# Substitutions in a minibinder against a helix-turn-helix protein

The target is a helix-turn-helix domain-containing protein from Actinomycetes.

Target sequence: MQVRDPAVLRRWRKQRRYTQRELGMLVKRSHTTIHALETGKLRTLSEDLAISLASRLEVPWEDLFVERGAFGVSELSTAVQIA

Starting binder: SNSPALEAAILAVVRPILQEKIQKAFDKVMKEFDGSPETLDDAKDKLVDKAADIRVDVIRTLGLEGLAEPIDKIVGKIVDKLEAKLEEKARRNQ

Structure prediction before any mutation:
């Protein structure tokens, strides 16, 4: 999956009053991975992580993420890092 | 290859590289950090931002996308220890 807009992801975390560390612990990732996703340094993540993030932020996953191979974005290299 | 022995050997080489690079980033953050509680969160954010860059760069440069999760754990532990040093400095200034 890919992050639609890193800034929107950051805004929802802040809206829920989670620190990057707290959200990271809830989804079993380091806070540096949460930061990388929220700043656009890393755009690609596993489906499990995307669903877990959406669940914890109480936002439909479709508002935060796009499926890889979805409309218009399927041509990215499979060597891209996945969070 | 998904050999556990090969993965462990690769991580043993990568760990000191990550430690050195993140330590250098931390040294710059600590030097600029005035030790006040008011700027502690800013100092932590700068460290996390630099560590995230280092993670992405090291994985891409060395072609280690298959080890992203164990590398995430390594980076997280390094940053945890260094954030604790920033917190200790701020605590001394209270």
């Amino acid at each position: 999956m890919q992050v639609r807009d890193p800034a929107v992801l950051r805004r929802w975390r802040k809206q829920r009053r989670y620190t990057q560390r707290e959200l990271g612990m809830l989804v079993k990732r380091s806070h540096t991975t949460i930061h990388a996703l929220e700043t656009g340094k890393l755009r690609t993540l596993s489906e499990d992580l995307a669903i877990s993030l959406a669940s914890r932020l109480e936002v439909p996953w479709e508002d935060l993420f796009v499926e890889r191979g979805a409309f218009g974005v399927s041509e990215l290299s499979t060597a891209v890092q996945i969070a | 290859s998904n050999s556990p022995a090969l993965e462990a050997a690769i991580l043993a080489v990568v760990r000191p590289i990550l430690q050195e690079k993140i330590q250098k980033a931390f040294d710059k953050v600590m030097k600029e950090f005035d030790g006040s509680p008011e700027t502690l969160d800013d100092a932590k954010d700068k460290l996390v931002d630099k560590a995230a860059d280092i993670r992405v760069d090291v994985i891409r440069t060395l072609g280690l996308e298959g080890l992203a999760e164990p590398i995430d754990k390594i980076v997280g532990k390094i940053v945890d220890k260094l954030e604790a040093k920033l917190e200790e400095k701020a605590r001394r200034n209270q």

Every structure and binding effect described here is predicted by computation, not measured.

## I22L + K77R

The first variant combines I22->L + K77->R, in binder helices 1 and 3. Neither original residue holds a steady target contact. The pair is predicted to be neutral, so the starting design remains the incumbent. The replacements also stay off the target, and a new hydrogen bond from binder R55 to target T33 brings no evident benefit.

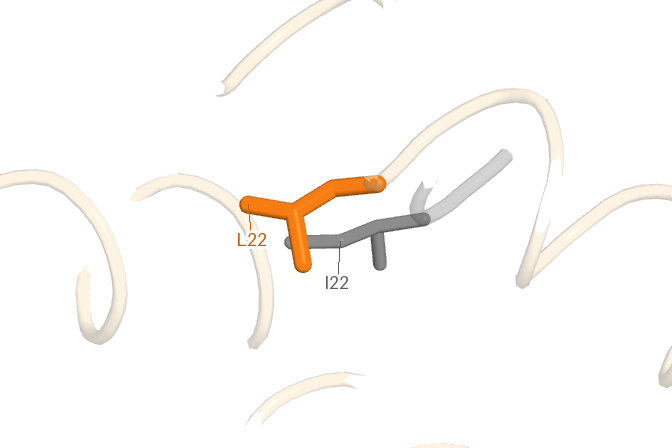
I22->L, with no target residue near enough to draw; close-ups show old side chains in gray, new ones in orange and target residues in blue. Throughout, dashed lines are the polar contacts of just the one model drawn; the text follows the consensus of the predictions, so the two can differ.

## V56W

V56->W replaces a helix 2 valine that makes a backbone hydrogen bond with target Q81. The substitution is predicted to be strongly deleterious and is dropped. No reliable bound arrangement emerges. A backbone bond does not require valine, so the likelier problem is fitting the bulky indole ring.

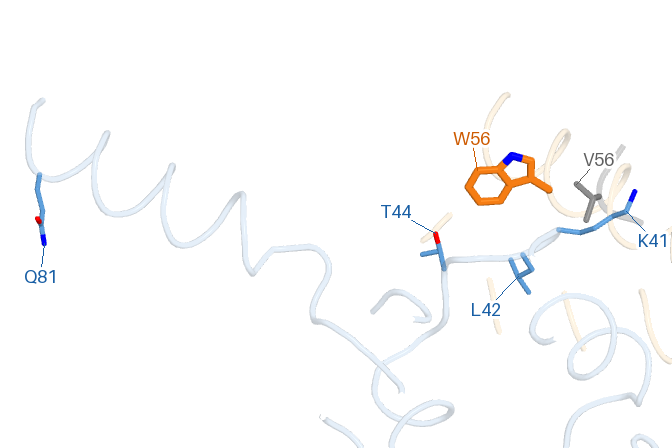
V56->W beside target K41, L42, T44 and Q81.

## D49S

Binder D49, in helix 2, packs against and hydrogen-bonds to target H35 and forms a salt bridge with target K41. D49->S is predicted to be deleterious, and the incumbent stands. The variant cannot be placed on the target with confidence. Serine is shorter and uncharged, so it probably cannot serve both partners.

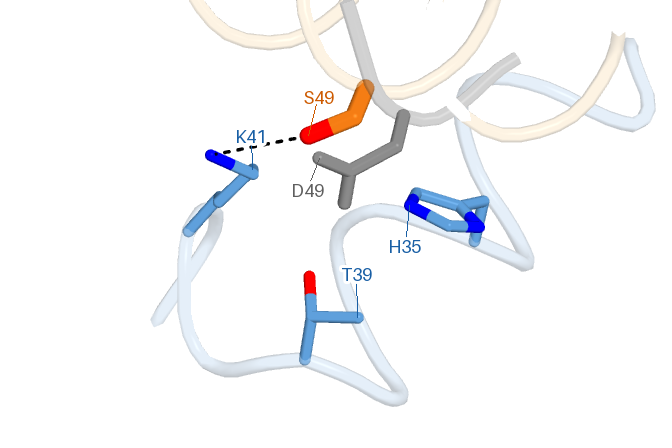
D49->S with target H35, T39 and K41.

## D42E + D80N

In D42->E + D80->N, the helix 2 aspartate has no steady target contact, while the helix 3 aspartate forms a salt bridge with target R21. Predicted to be beneficial, this variant becomes the incumbent. Binder E42 stays off the target, and N80 hydrogen-bonds to target R21. A neutral amide apparently suffices there, but the contacts do not explain the gain, and neither substitution can be credited alone.

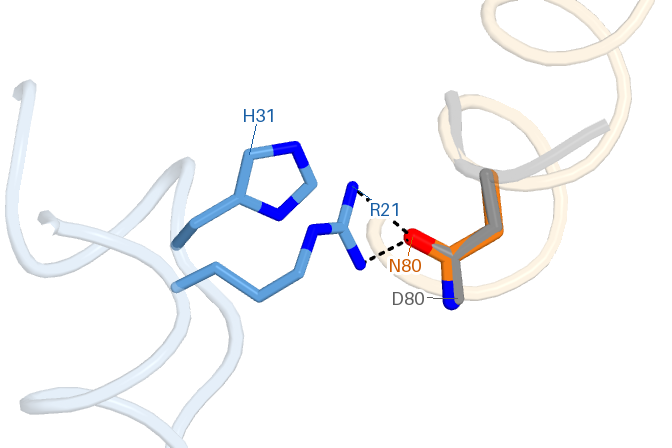
D80->N near target R21 and H31.

## E83R

E83->R reverses the charge of a helix 3 residue that forms a salt bridge with target R21 and a hydrogen bond with target H31. The effect is predicted to be strongly deleterious, and E83 stays. The modelled complex becomes uncertain, plausibly because an attraction to the target arginine turns into repulsion.

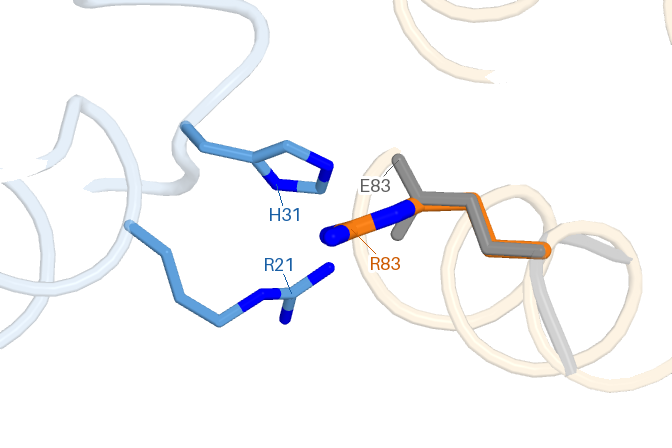
E83->R overlaid on the earlier design's pose, with target R21 and H31.

## D53K + V56I

D53->K + V56->I alters two helix 2 residues: D53 packs against target K41 in a salt bridge, and V56 has its backbone bond to target Q81. Together they are predicted to be strongly deleterious, so neither is kept. The binder's placement is unresolved. Lysine facing lysine is a likely cause, although the larger isoleucine may contribute.

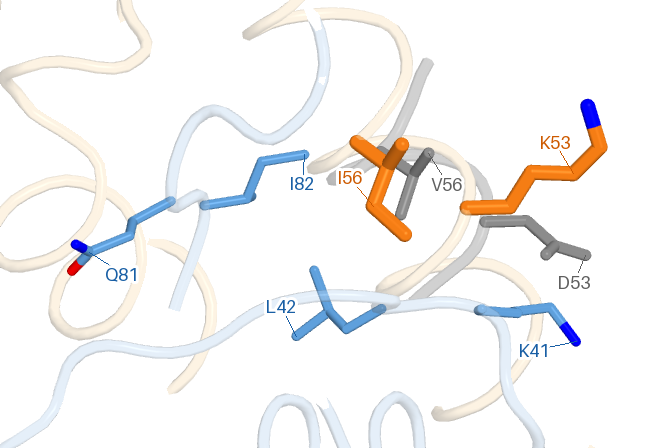
D53->K + V56->I among target K41, L42, Q81 and I82.

## D49S + N80D

D49->S + N80->D removes the binder's carboxylate at target H35 and K41 and restores aspartate where asparagine hydrogen-bonds to target R21. This combination is predicted to be strongly deleterious and is set aside. It yields no dependable binding geometry. The starting design docks with D80, which makes serine the stronger suspect.

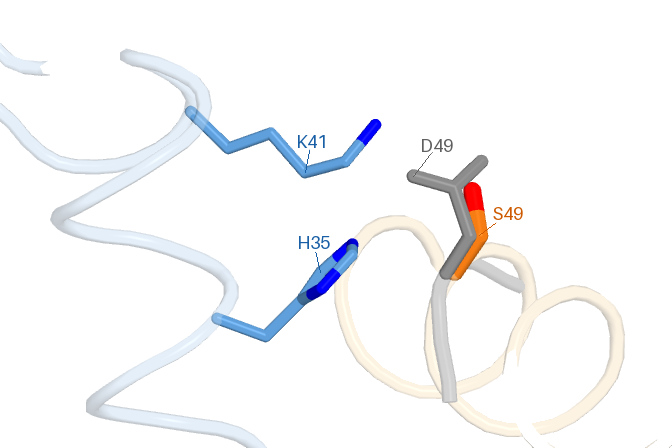
D49->S superimposed on the earlier design's pose, beside target H35 and K41.

## D49S with E42 and N80

D49->S now appears alone on the incumbent, where D49 still engages target H35 and K41. It is predicted to be strongly deleterious, and aspartate is retained. Again the docking is uncertain. Serine is thus enough to cause a large predicted loss without the reversion at binder position 80, supporting the need for a carboxylate here.

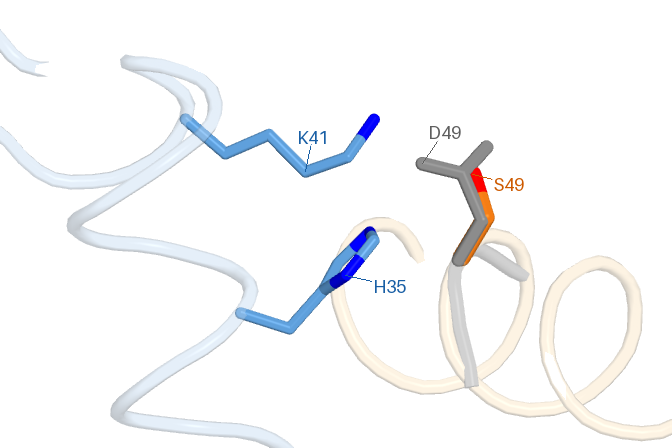
D49->S laid onto the earlier design's pose, with target H35 and K41.

## R55I + D72S

Binder R55, in helix 2, hydrogen-bonds to target Q81. Binder D72, in helix 3, rests against target S30 and hydrogen-bonds to its backbone, its side chain and target T33. R55->I + D72->S is predicted to be strongly deleterious, leaving the incumbent unchanged. No trustworthy complex results. Serine probably cannot reproduce the aspartate's network, though isoleucine's share of the loss is unknown.

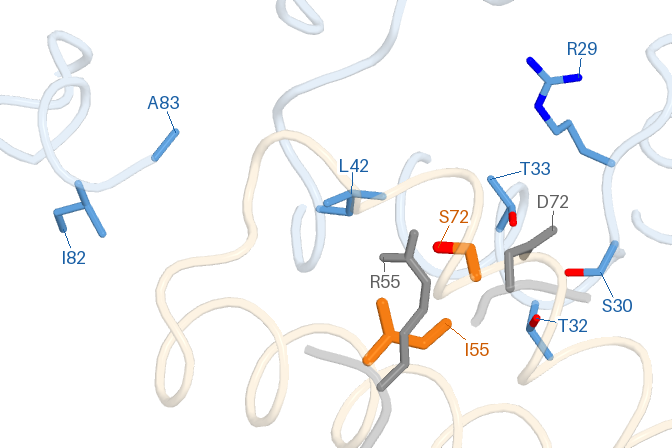
R55->I + D72->S with target R29, S30, T32, T33, L42, I82 and A83.

## E65F + N80G

E65->F + N80->G changes a binder loop residue lying against target A79, V80 and Q81, along with the asparagine bonded to target R21. The variant, predicted to be strongly deleterious, is discarded. F65 touches only target V80, and G80 has no steady contact. Binder V56 and I59 also lose target Q81, and binder V79 loses target H31. Glycine removes a hydrogen-bonding side chain and may loosen helix 3, but phenylalanine could also be responsible.

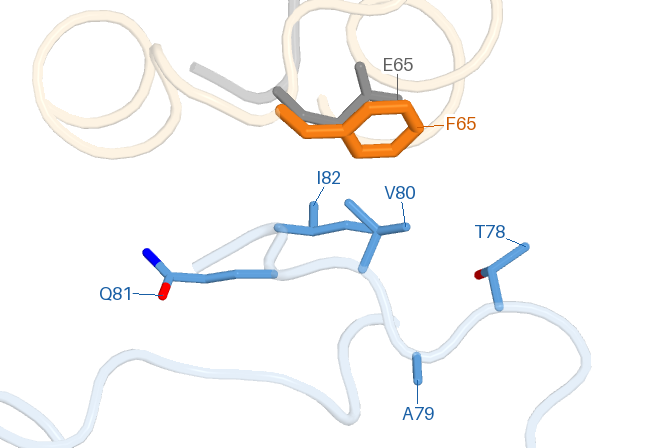
E65->F beside target T78, A79, V80, Q81 and I82.

## V56I + E83N

V56->I + E83->N enlarges the valine whose backbone bonds to target Q81 and neutralizes the glutamate engaging target R21 and H31. The pair is predicted to be strongly deleterious and goes no further. The model settles on no convincing placement. Losing glutamate's charge and reach is a plausible reason, but isoleucine's own effect is not isolated.

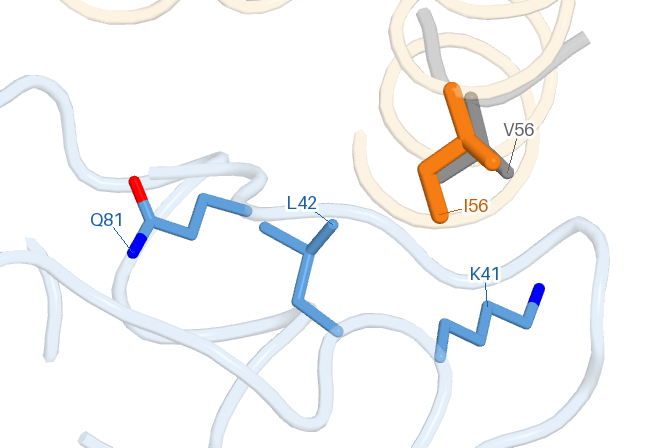
V56->I near target K41, L42 and Q81.

## R55M

R55->M exchanges the arginine bonded to target Q81 for a flexible, nonpolar side chain. This substitution is predicted to be strongly beneficial and gives a new incumbent. M55 packs against target T32, and binder E69 and D72 gain contact with target R29. Meanwhile binder V48 leaves target T32, and V56 and I59 leave target Q81. Removing a positive charge may let the binder sit better against this basic surface, outweighing the contacts lost near the target's C-terminus.

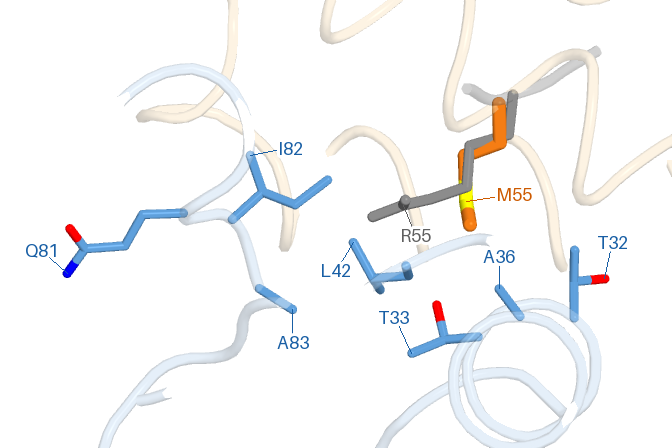
R55->M with target T32, T33, A36, L42, Q81, I82 and A83.

## E65R + D72P

Binder E65 now only grazes target Q81, while D72 packs against target R29 and S30 and keeps its bonds to S30 and T33. For E65->R + D72->P, the outcome is predicted to be strongly deleterious, so the incumbent holds. The bound orientation is left in doubt. Proline cannot supply those side-chain hydrogen bonds and may distort helix 3; arginine's added positive charge could also matter.

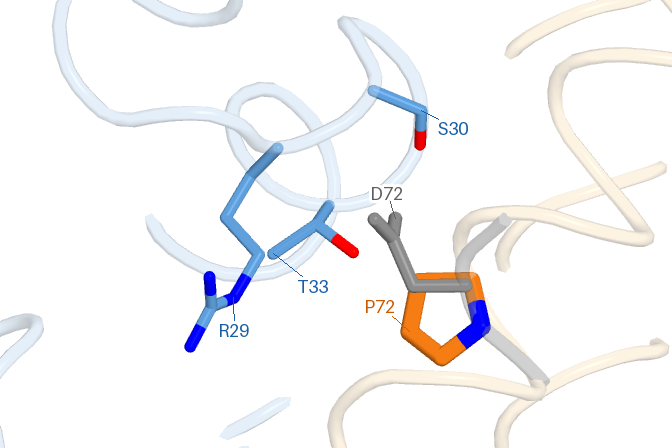
D72->P overlaid on the earlier design's pose, with target R29, S30 and T33.

## R15E + A68Q

In R15->E + A68->Q, the helix 1 arginine has no steady target contact, and the helix 3 alanine touches target I82. The two are predicted to be beneficial, and both enter the incumbent. E15 stays off the target. Q68 packs against target L42 and hydrogen-bonds to the backbone and side chain of target T44, while binder D49 and M55 lose their packing against target H35 and T32, respectively. Glutamine's reach into this target loop probably helps, although the charge reversal may contribute too.

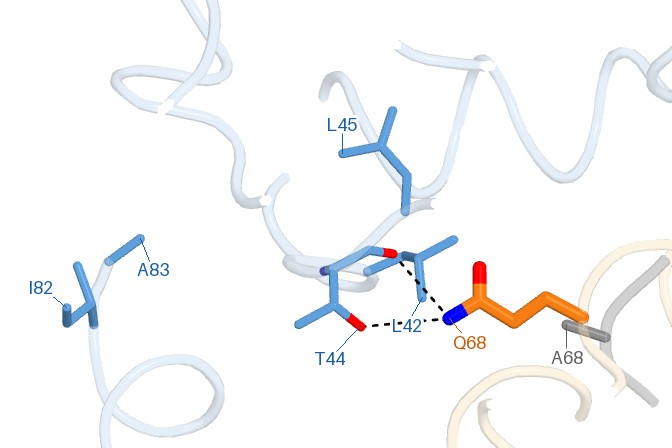
A68->Q with target L42, T44, L45, I82 and A83.

## D72E + E83K

D72->E + E83->K lengthens the aspartate at target R29, S30 and T33 and reverses the charge facing target R21 and H31. Predicted to be strongly deleterious, the variant is not carried forward. It has no well-defined bound position. Lysine probably repels target R21, as arginine seems to, so glutamate's fit at binder position 72 remains unsettled.

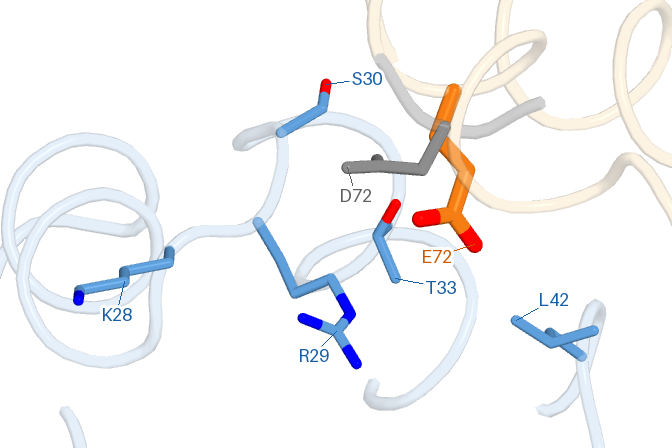
D72->E among target K28, R29, S30, T33 and L42.

## V48T

V48->T adds a hydroxyl to a helix 2 residue packed against target H31 and H35. The change is predicted to be neutral, and valine stays. T48 keeps the packing and hydrogen-bonds to target H31. The similar shape probably preserves the fit, while the new bond may only repay the cost of taking the hydroxyl out of water.

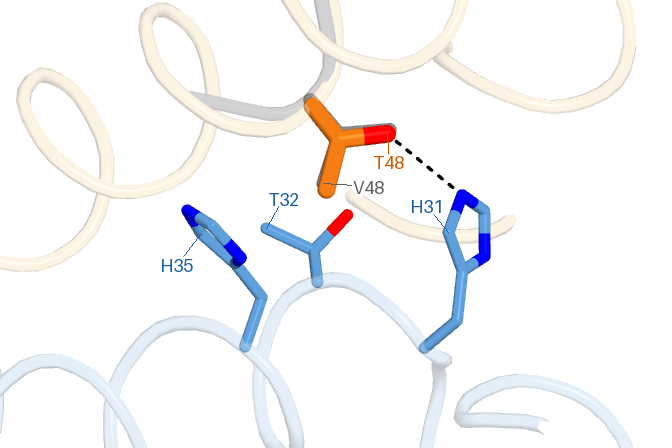
V48->T beside target H31, T32 and H35.

## The resulting design

The best design carries R15->E + D42->E + R55->M + A68->Q + D80->N. It is predicted to bind far better than the start, with a confidently modelled interface.

Final binder: SNSPALEAAILAVVEPILQEKIQKAFDKVMKEFDGSPETLDEAKDKLVDKAADIMVDVIRTLGLEGLQEPIDKIVGKIVNKLEAKLEEKARRNQ

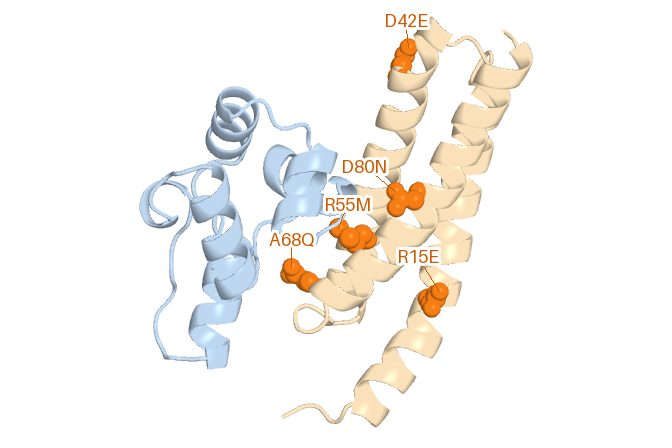
The final complex, with the target in pale blue, the binder in pale orange and side chains that differ from the start as orange spheres.

## What this target wants from a binder

The predictions favor acidic side chains facing the target's basic residues: binder D49 and D53 at target K41, E69 at target R29, and E83 at target R21. D49 and E83 also hydrogen-bond to target H35 and H31, respectively. Binder D72 bonds to target S30 and T33, and every variant replacing it fares much worse, though always with a second substitution. Neutral amides suit binder position 68, facing target T44, and position 80, facing target R21.

Compact side chains supply the modelled packing: binder V48 against target H31 and H35, A52 against A36 and K41, V56 against K41 and L42, and V75 against T32. Threonine is tolerated at binder position 48. Methionine is favored over arginine at position 55, although it holds no steady contact in the final complex.

The clearest things to avoid in the binder, on these predictions, are serine at 49, tryptophan at 56 and positive charge at 83. Lysine at 53, isoleucine at 56, proline at 72 and glycine at 80 are also suspect, on evidence from paired substitutions only.